# A nanobody against an MSP domain-containing protein

The target is an MSP domain-containing protein from a Desulfobacteraceae bacterium.

Target sequence: MNPKVARLIGQAGDTIETDITITPPAINKFDITSVEAKDGAHIRFKMGEKVKSDPQRFILHISNLKPDPGRYFDKITLTTTSTLSPEISIRVFGIIREK

Starting nanobody, numbered sequentially like the target: EVQLVESGGGVVQPGGSLRLSCVASRIPVNRYSMAWYRQTPGNQRDWLATINRYGDTNYADSVKGRFTVSRDNAKNTVYLQMNSLRPEDTALYYCRDERHGYWGQGTLVTVSS

Predicted starting complex, target first:
Amino acid sequence: MNPKVARLIGQAGDTIETDITITPPAINKFDITSVEAKDGAHIRFKMGEKVKSDPQRFILHISNLKPDPGRYFDKITLTTTSTLSPEISIRVFGIIREK
Amino acid sequence: EVQLVESGGGVVQPGGSLRLSCVASRIPVNRYSMAWYRQTPGNQRDWLATINRYGDTNYADSVKGRFTVSRDNAKNTVYLQMNSLRPEDTALYYCRDERHGYWGQGTLVTVSS
Repeated sequence: MNPKVARLIGQAGDTIETDITITPPAINKFDITSVEAKDGAHIRFKMGEKVKSDPQRFILHISNLKPDPGRYFDKITLTTTSTLSPEISIRVFGIIREK
Repeated sequence: EVQLVESGGGVVQPGGSLRLSCVASRIPVNRYSMAWYRQTPGNQRDWLATINRYGDTNYADSVKGRFTVSRDNAKNTVYLQMNSLRPEDTALYYCRDERHGYWGQGTLVTVSS
């Protein structure tokens, strides 16, 4: 698993979203049991359904909640059932511009 | 200090239903992800279901369609509704604060004829 970075870049008031794909290796299948943000003040996250064409993929949907211009940093930690990869971290950067 | 107290376990026949409760103190159940796990003797705790701060739910494949996680914020309680119970659902059931890793002491569910 490579480290992931989520960038939420856009204008204040617009819908600003990004997706992060998590693909467990074939030899280390796992489920994701929770998703938590370190801060959580400026983002919403949701784990999508497993991708049926490849049951080893998860899609994490991340949305900006910051209503005003500014920048923020956050970190999302996914907890897994894997003993080899019990946690996965995603760095989050928000860059919200004036309209 | 955060405390989690499970209740609602008991003995039920196959095909039956039970609702487990997890009452939390000193932490709102809607602030962080809350999850249900179960454990049989000699085995690791298996994850079953999670409800996140937004109310989104996620389930292990083994219980999807039979178990439902929910919460009542006014009572600061998380529930696990278990339907169509099978003998293999016999286990000690725990709730867990997924952010901080706190566990309850568990409630025993026995499914037998």

All structures and binding outcomes here are computed predictions, with no affinity measurements behind them.

## Contacts around target Glu36 and Arg44

Design 1 put glutamine in place of the binder's Ser33 (CDR1) and histidine in place of Arg99 (CDR3). It scored far below its parent, the starting nanobody. Ser33 had hydrogen-bonded to target Glu36 through both backbone and side chain, while Arg99 lay against the same glutamate. The variant could not be docked reliably, and neither substitution could be blamed separately.

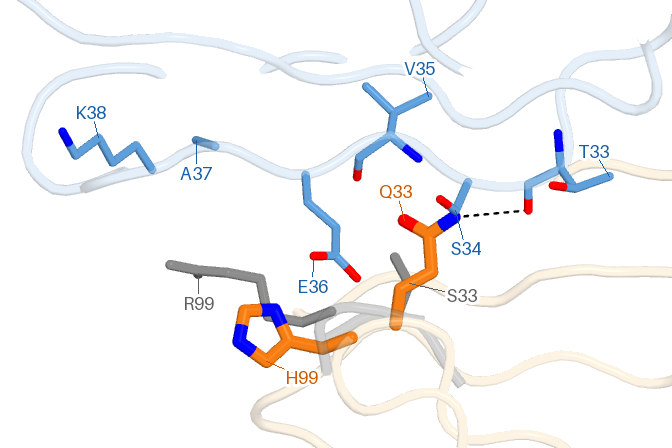
Gln33 and His99 near target Ser34, Glu36 and Ala37, with old side chains gray, new ones orange and target residues blue. Each close-up shows one of several predicted models, with close polar atoms joined by dashes; the discussion ignores those that don't recur across predictions.

Design 2, with serine in place of Asp56 in CDR2, also scored far below the parent and had no dependable bound structure. Asp56 had formed a salt bridge with target Arg44. Serine is shorter and uncharged, so the starting arrangement probably relied on that charge pair.

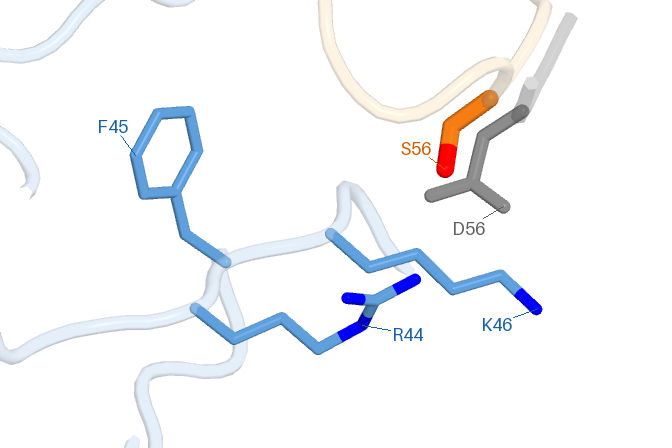
Serine in place of Asp56, near target Arg44, Phe45 and Lys46.

Design 3 combined glutamate in place of Asp56, leucine in place of Glu98 and asparagine in place of Arg99. It scored far below the parent, its placement uncertain. Glutamate kept the charge facing target Arg44 but lengthened the side chain, and leucine could not reproduce Glu98's side-chain hydrogen bond to target Thr33. Either change, or the loss of Arg99 beside Glu36, might have mattered.

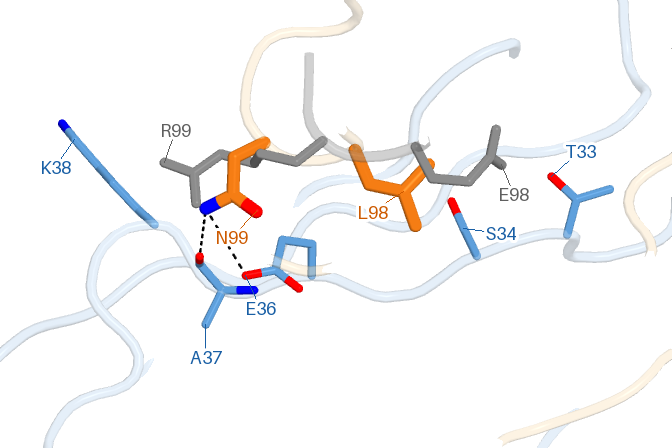
Leu98 and Asn99 near target Thr33, Ser34 and Glu36.

Leucine in place of Tyr54 in CDR2 left design 4 far below the parent. The tyrosine had rested against target Arg44 and Phe45 and hydrogen-bonded to the backbone of Ile43. Leucine offers neither a flat ring nor a hydroxyl, and with no trustworthy complex to inspect, the two losses could not be told apart.

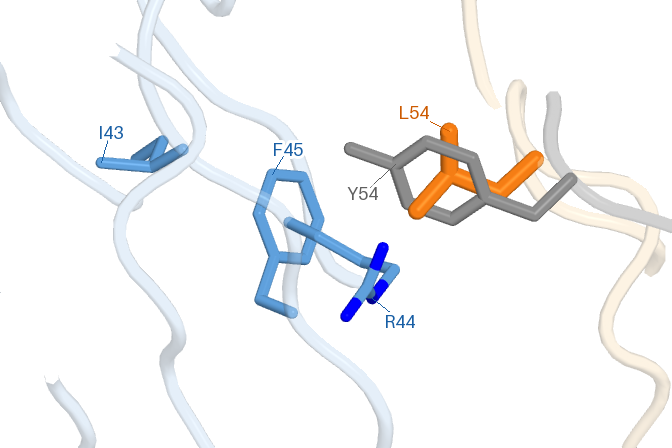
Leucine in place of Tyr54, near target Ile43, Arg44 and Phe45.

Design 5 carried asparagine in place of Ser33 and tyrosine in place of Arg99. It scored far below the parent, without a settled binding mode. As in design 1, both residues touching target Glu36 changed together. Asparagine can form hydrogen bonds but might have crowded the serine's site, while tyrosine removed a positive charge near the glutamate.

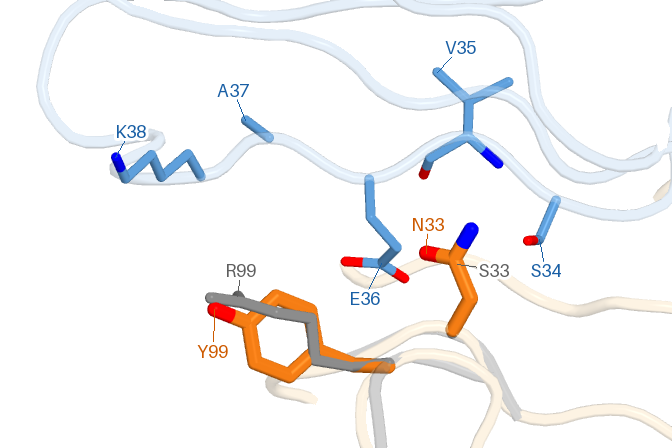
Asn33 and Tyr99, overlaid on the parent's pose, near target Ser34, Glu36 and Ala37.

Design 6 had lysine in place of Ser33, glutamate in place of Tyr54 and glutamine in place of Asp56, and scored far below the parent. On charge alone, lysine might have suited target Glu36 and glutamate Arg44, yet no convincing complex emerged. The design had given up a short hydrogen-bonding side chain, an aromatic contact and a salt bridge all at once.

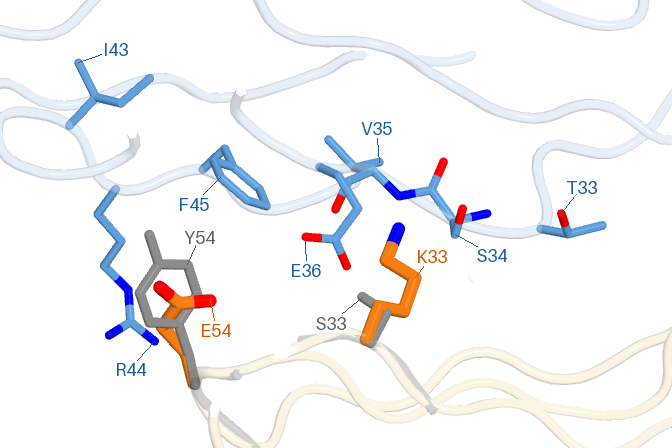
Lys33 and Glu54, overlaid on the parent's pose, near target Glu36, Arg44 and Phe45.

## CDR3 and the target strand from Thr33 to Ala37

With aspartate in place of Arg99, design 7 scored far below the parent and could not be positioned with confidence. The substitution reversed the charge of a side chain lying against target Glu36. Repulsion between two carboxylates was a likely cause, perhaps compounded by aspartate's short reach.

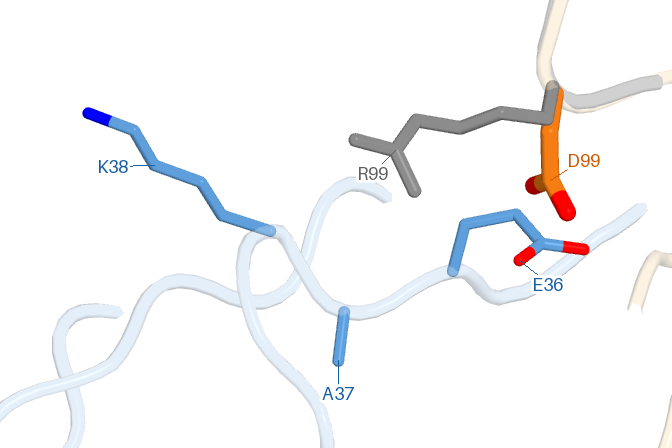
Aspartate in place of Arg99, overlaid on the parent's pose, near target Glu36, Ala37 and Lys38.

Design 8 placed lysine at two CDR3 positions, in place of Arg99 and Gly101. It scored above the parent. Lys99 kept the positive charge, though it only grazed target Ala37 where arginine had lain against Glu36. Lys101 hydrogen-bonded to target Thr79, whereas glycine had made no lasting contact. Elsewhere, binder Tyr32 settled against Glu36, and binder Asn58 lost its hydrogen bond to the backbone of target Ile32. The gain could not be assigned to either lysine, and both were carried forward in the new parent.

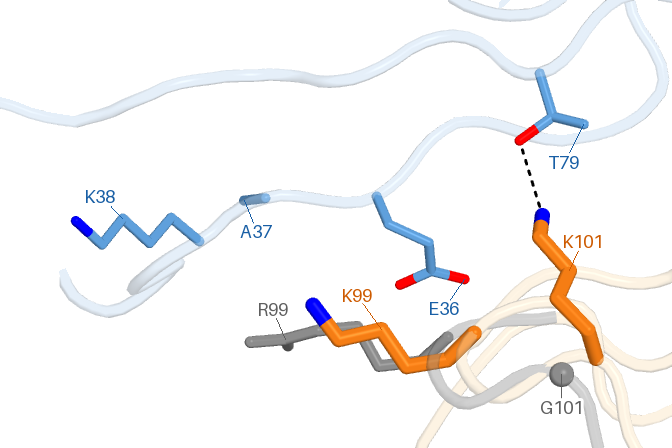
Lys99 and Lys101 near target Glu36, Ala37 and Thr79.

Design 9 took alanine in place of Ser33, phenylalanine in place of Tyr54 and leucine in place of Glu98. It scored far below its parent, with no reliable docking. Each substitution removed a polar group that had hydrogen-bonded to the target, at Glu36, the Ile43 backbone and Thr33 respectively. The combined loss may have been too much, although no single bond was shown to be essential.

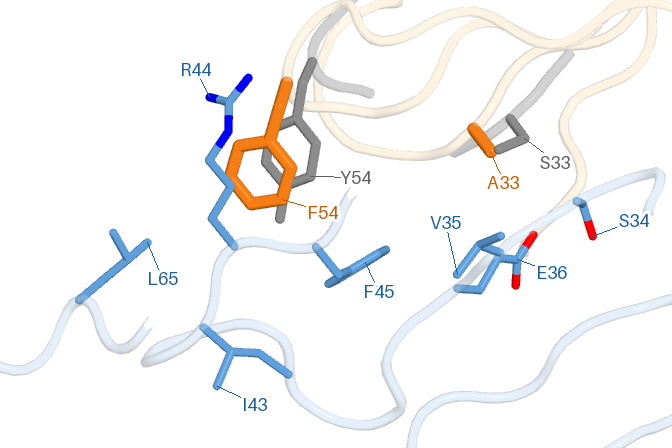
Ala33 and Phe54 near target Glu36, Ile43, Arg44 and Phe45.

## CDR1 and CDR2 across the target's strands

Alanine in place of Tyr32 (CDR1) and methionine in place of Arg53 (CDR2) put design 10 below the parent. Both old residues had engaged target Glu36, the tyrosine by packing and the arginine through a salt bridge. Alanine only brushed it, and methionine found no steady partner. Three more distant interactions also disappeared: the salt bridges from binder Asp56 and Asp61 to target Arg44 and Lys50, and the hydrogen bond from Glu98 to Thr33. Asn58 and Lys99 regained contact with target Ile32 and Glu36, and Lys101 paired with target Glu87, but these gains apparently did not compensate.

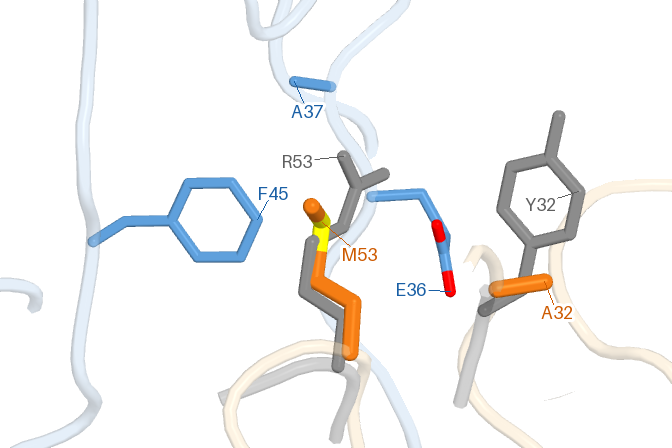
Ala32 and Met53 near target Glu36, Ala37 and Phe45.

Design 11, with tryptophan in place of Tyr54 and serine in place of Asp56, scored far below the parent. Tryptophan covered target Ile43, Arg44 and Phe45 but lacked tyrosine's hydrogen bond to the Ile43 backbone. Ser56 still touched target Lys46, without the salt bridge to Arg44. A new hydrogen bond from binder Glu98 to target Ser34 did not rescue the design. Given design 2, the missing salt bridge was a plausible contributor, so tryptophan itself could not be judged.

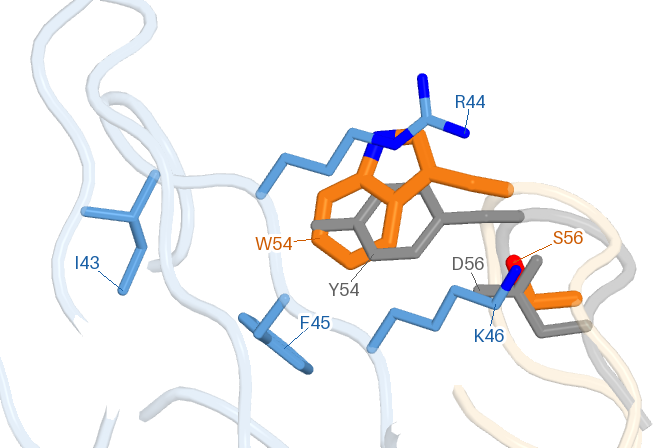
Trp54 and Ser56 near target Ile43, Arg44, Phe45 and Lys46.

Design 12 introduced leucine in place of Tyr32, tyrosine in place of Arg53 and leucine in place of Tyr54. It scored far below the parent and yielded no credible complex. It altered both of the Glu36 partners changed in design 10 and repeated the loss of the ring at position 54, which had been costly by itself in design 4.

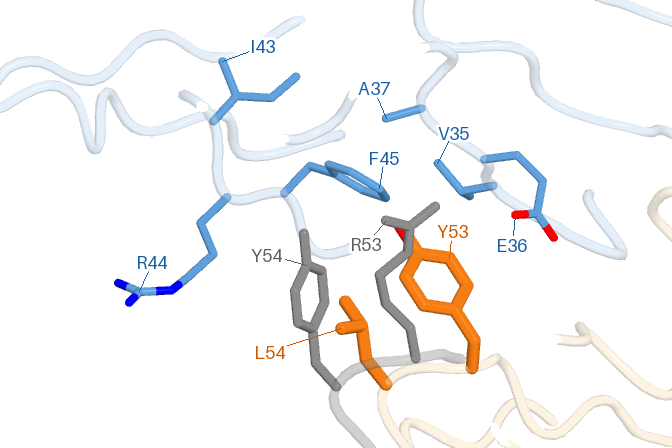
Tyr53 and Leu54 near target Glu36, Arg44 and Phe45.

## CDR2 and its neighbouring loops

Design 13, with phenylalanine in place of Asn52 in CDR2, scored above the parent. Asparagine had scarcely reached target Phe45, whereas the new ring packed against Ser34, Val35 and Met47, bridging two strands. The nanobody shifted on the target. Its Ser33 gained contact with target Ser34 and a hydrogen bond to the Val35 backbone, and framework Trp47 reached target Thr81.

The shift broke the salt bridges from binder Arg53 to Glu36 and Asp56 to Arg44, along with Tyr54's hydrogen bond to Ile43. Burying a hydrophobic ring and improving the fit along the strand seemed to outweigh these losses. Design 13 became the parent.

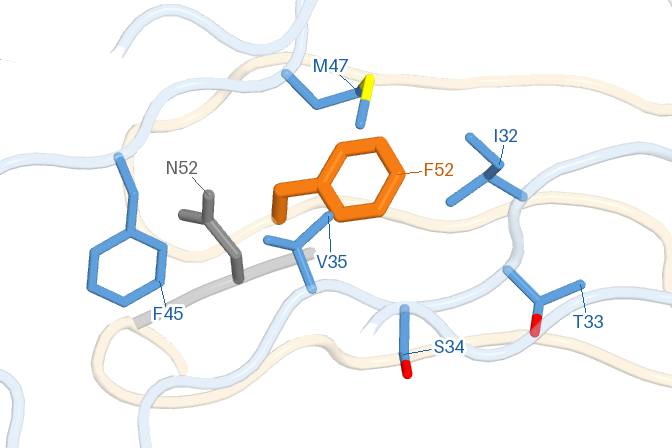
Phenylalanine in place of Asn52, near target Ser34, Val35, Phe45 and Met47.

Design 14 brought together aspartate in place of Asn30 (CDR1), serine in place of Asp56 and glutamine in place of Glu98. It scored above the parent. Position 30 made no stable target contact before or after. Ser56 kept the hydrogen bond that aspartate now made to the backbone of target Met47, though it lost packing against Lys46 and Met47. Gln98 still lay against target Ser34 and added a hydrogen bond to the Thr33 backbone. Binder Phe52 also reached target Ile32, while Asp61 lost its salt bridge to Lys50.

Serine at 56 had been costly in design 2, but was probably tolerable here because the shift had already separated that position from Arg44. No substitution could be credited alone, and all three passed into the next parent.

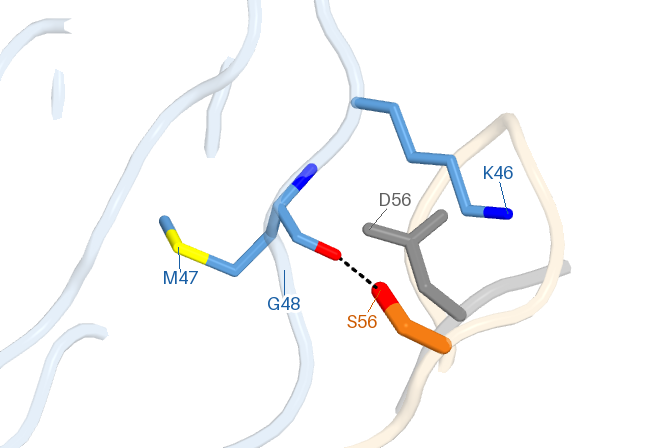
Serine in place of Asp56, near target Lys46, Met47 and Gly48.

Design 15 had isoleucine in place of Ser33, alanine in place of Ser56 and phenylalanine in place of Tyr59 (CDR2). It scored far below the parent, and its position on the target was unresolved. Tyr59 had only skimmed target Asp31, whereas Ser33 had hydrogen-bonded to Val35 and Glu36, and Ser56 to Met47. A branched, nonpolar side chain at the closely fitted position 33 was a likely cause, though the other substitutions could have contributed.

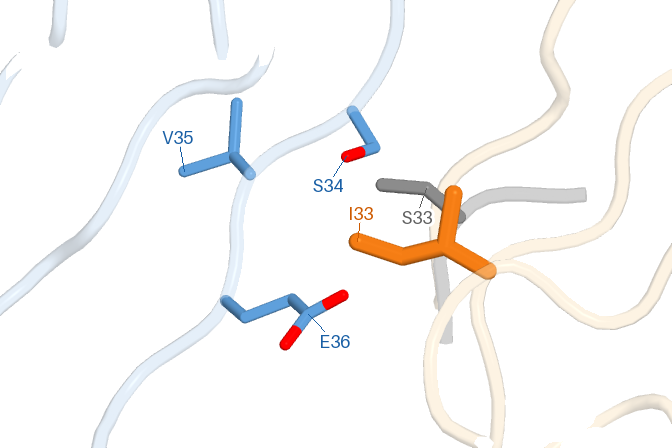
Isoleucine in place of Ser33, near target Ser34, Val35 and Glu36.

Glutamine in place of Ser56 left design 16 about level with the parent. The longer side chain traded the hydrogen bond to the target's Met47 backbone for packing against Lys46 and Met47. The exchange appeared roughly even, and serine was retained.

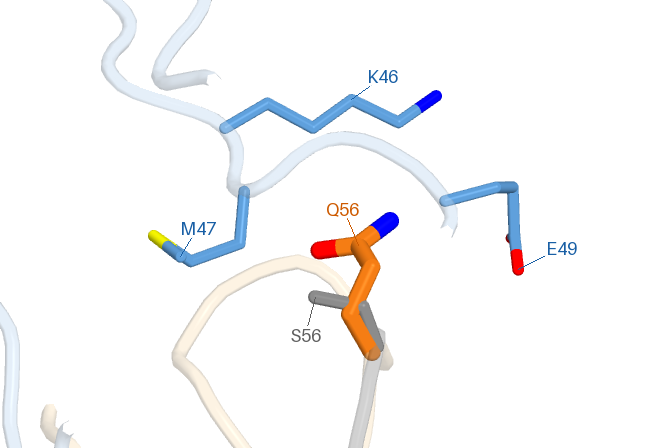
Glutamine in place of Ser56, near target Lys46, Met47 and Glu49.

Design 17, with phenylalanine in place of Tyr54, also scored about level with the parent, which was kept. Both rings lay against target Arg44, Phe45 and Lys46. The hydroxyl had lost its bond to Ile43 in design 13, which probably explained why it could now be spared.

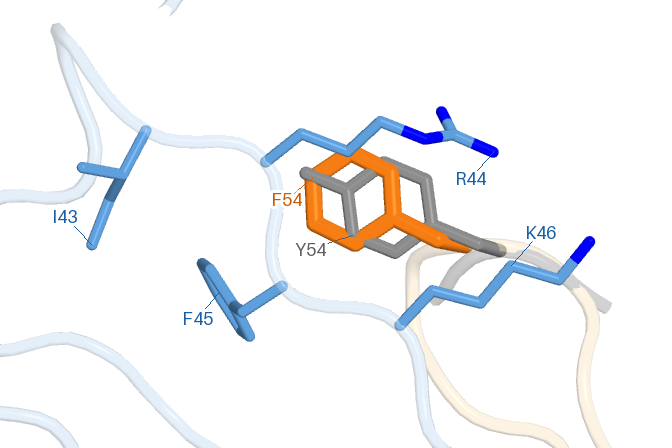
Phenylalanine in place of Tyr54, near target Arg44, Phe45 and Lys46.

## What the target wants from a binder

Design 14 was the best overall, scoring far above the starting nanobody with a confidently predicted interface. Its substitutions were Asp30, Phe52, Ser56, Gln98, Lys99 and Lys101.

Final sequence: EVQLVESGGGVVQPGGSLRLSCVASRIPVDRYSMAWYRQTPGNQRDWLATIFRYGSTNYADSVKGRFTVSRDNAKNTVYLQMNSLRPEDTALYYCRDQKHKYWGQGTLVTVSS

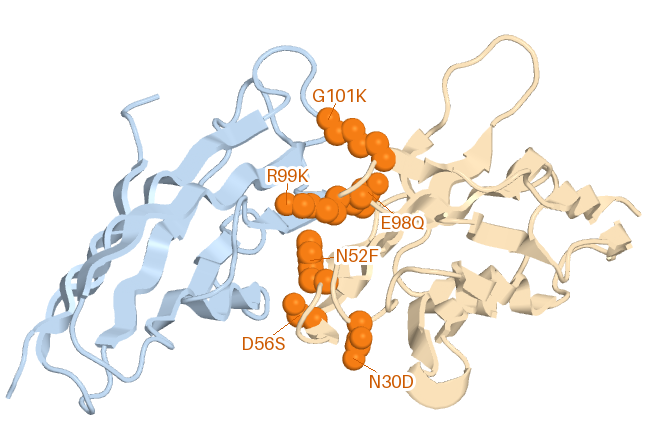
The whole final complex, with the target pale blue, the binder pale orange and side chains that differ from the start as orange spheres.

The predictions favored aromatic side chains at two CDR2 positions. Phe52, the only substitution shown to help by itself, covered target Ile32, Ser34, Val35 and Met47. Tyrosine or phenylalanine at 54 lay along Arg44 to Lys46. In the framework, Trp47 packed against target Asp31, Thr33 and Thr81.

They also favored polar groups matched to the backbone from target Ile32 to Ala37, supplied by binder Asn58, Thr50, Gln98, Ser33 and Lys99. Target Glu36 was flanked by Ser33, Tyr32 and the positively charged Lys99. Every design that replaced Ser33 scored far below its parent, although none changed it alone.

The predictions argued against aspartate at 99, leucine at 54 and removing several hydrogen-bonding groups together. Position 56 depended on the binding mode: aspartate was preferred to serine while it paired with target Arg44, but once Phe52 had shifted the nanobody, a neutral serine or glutamine served.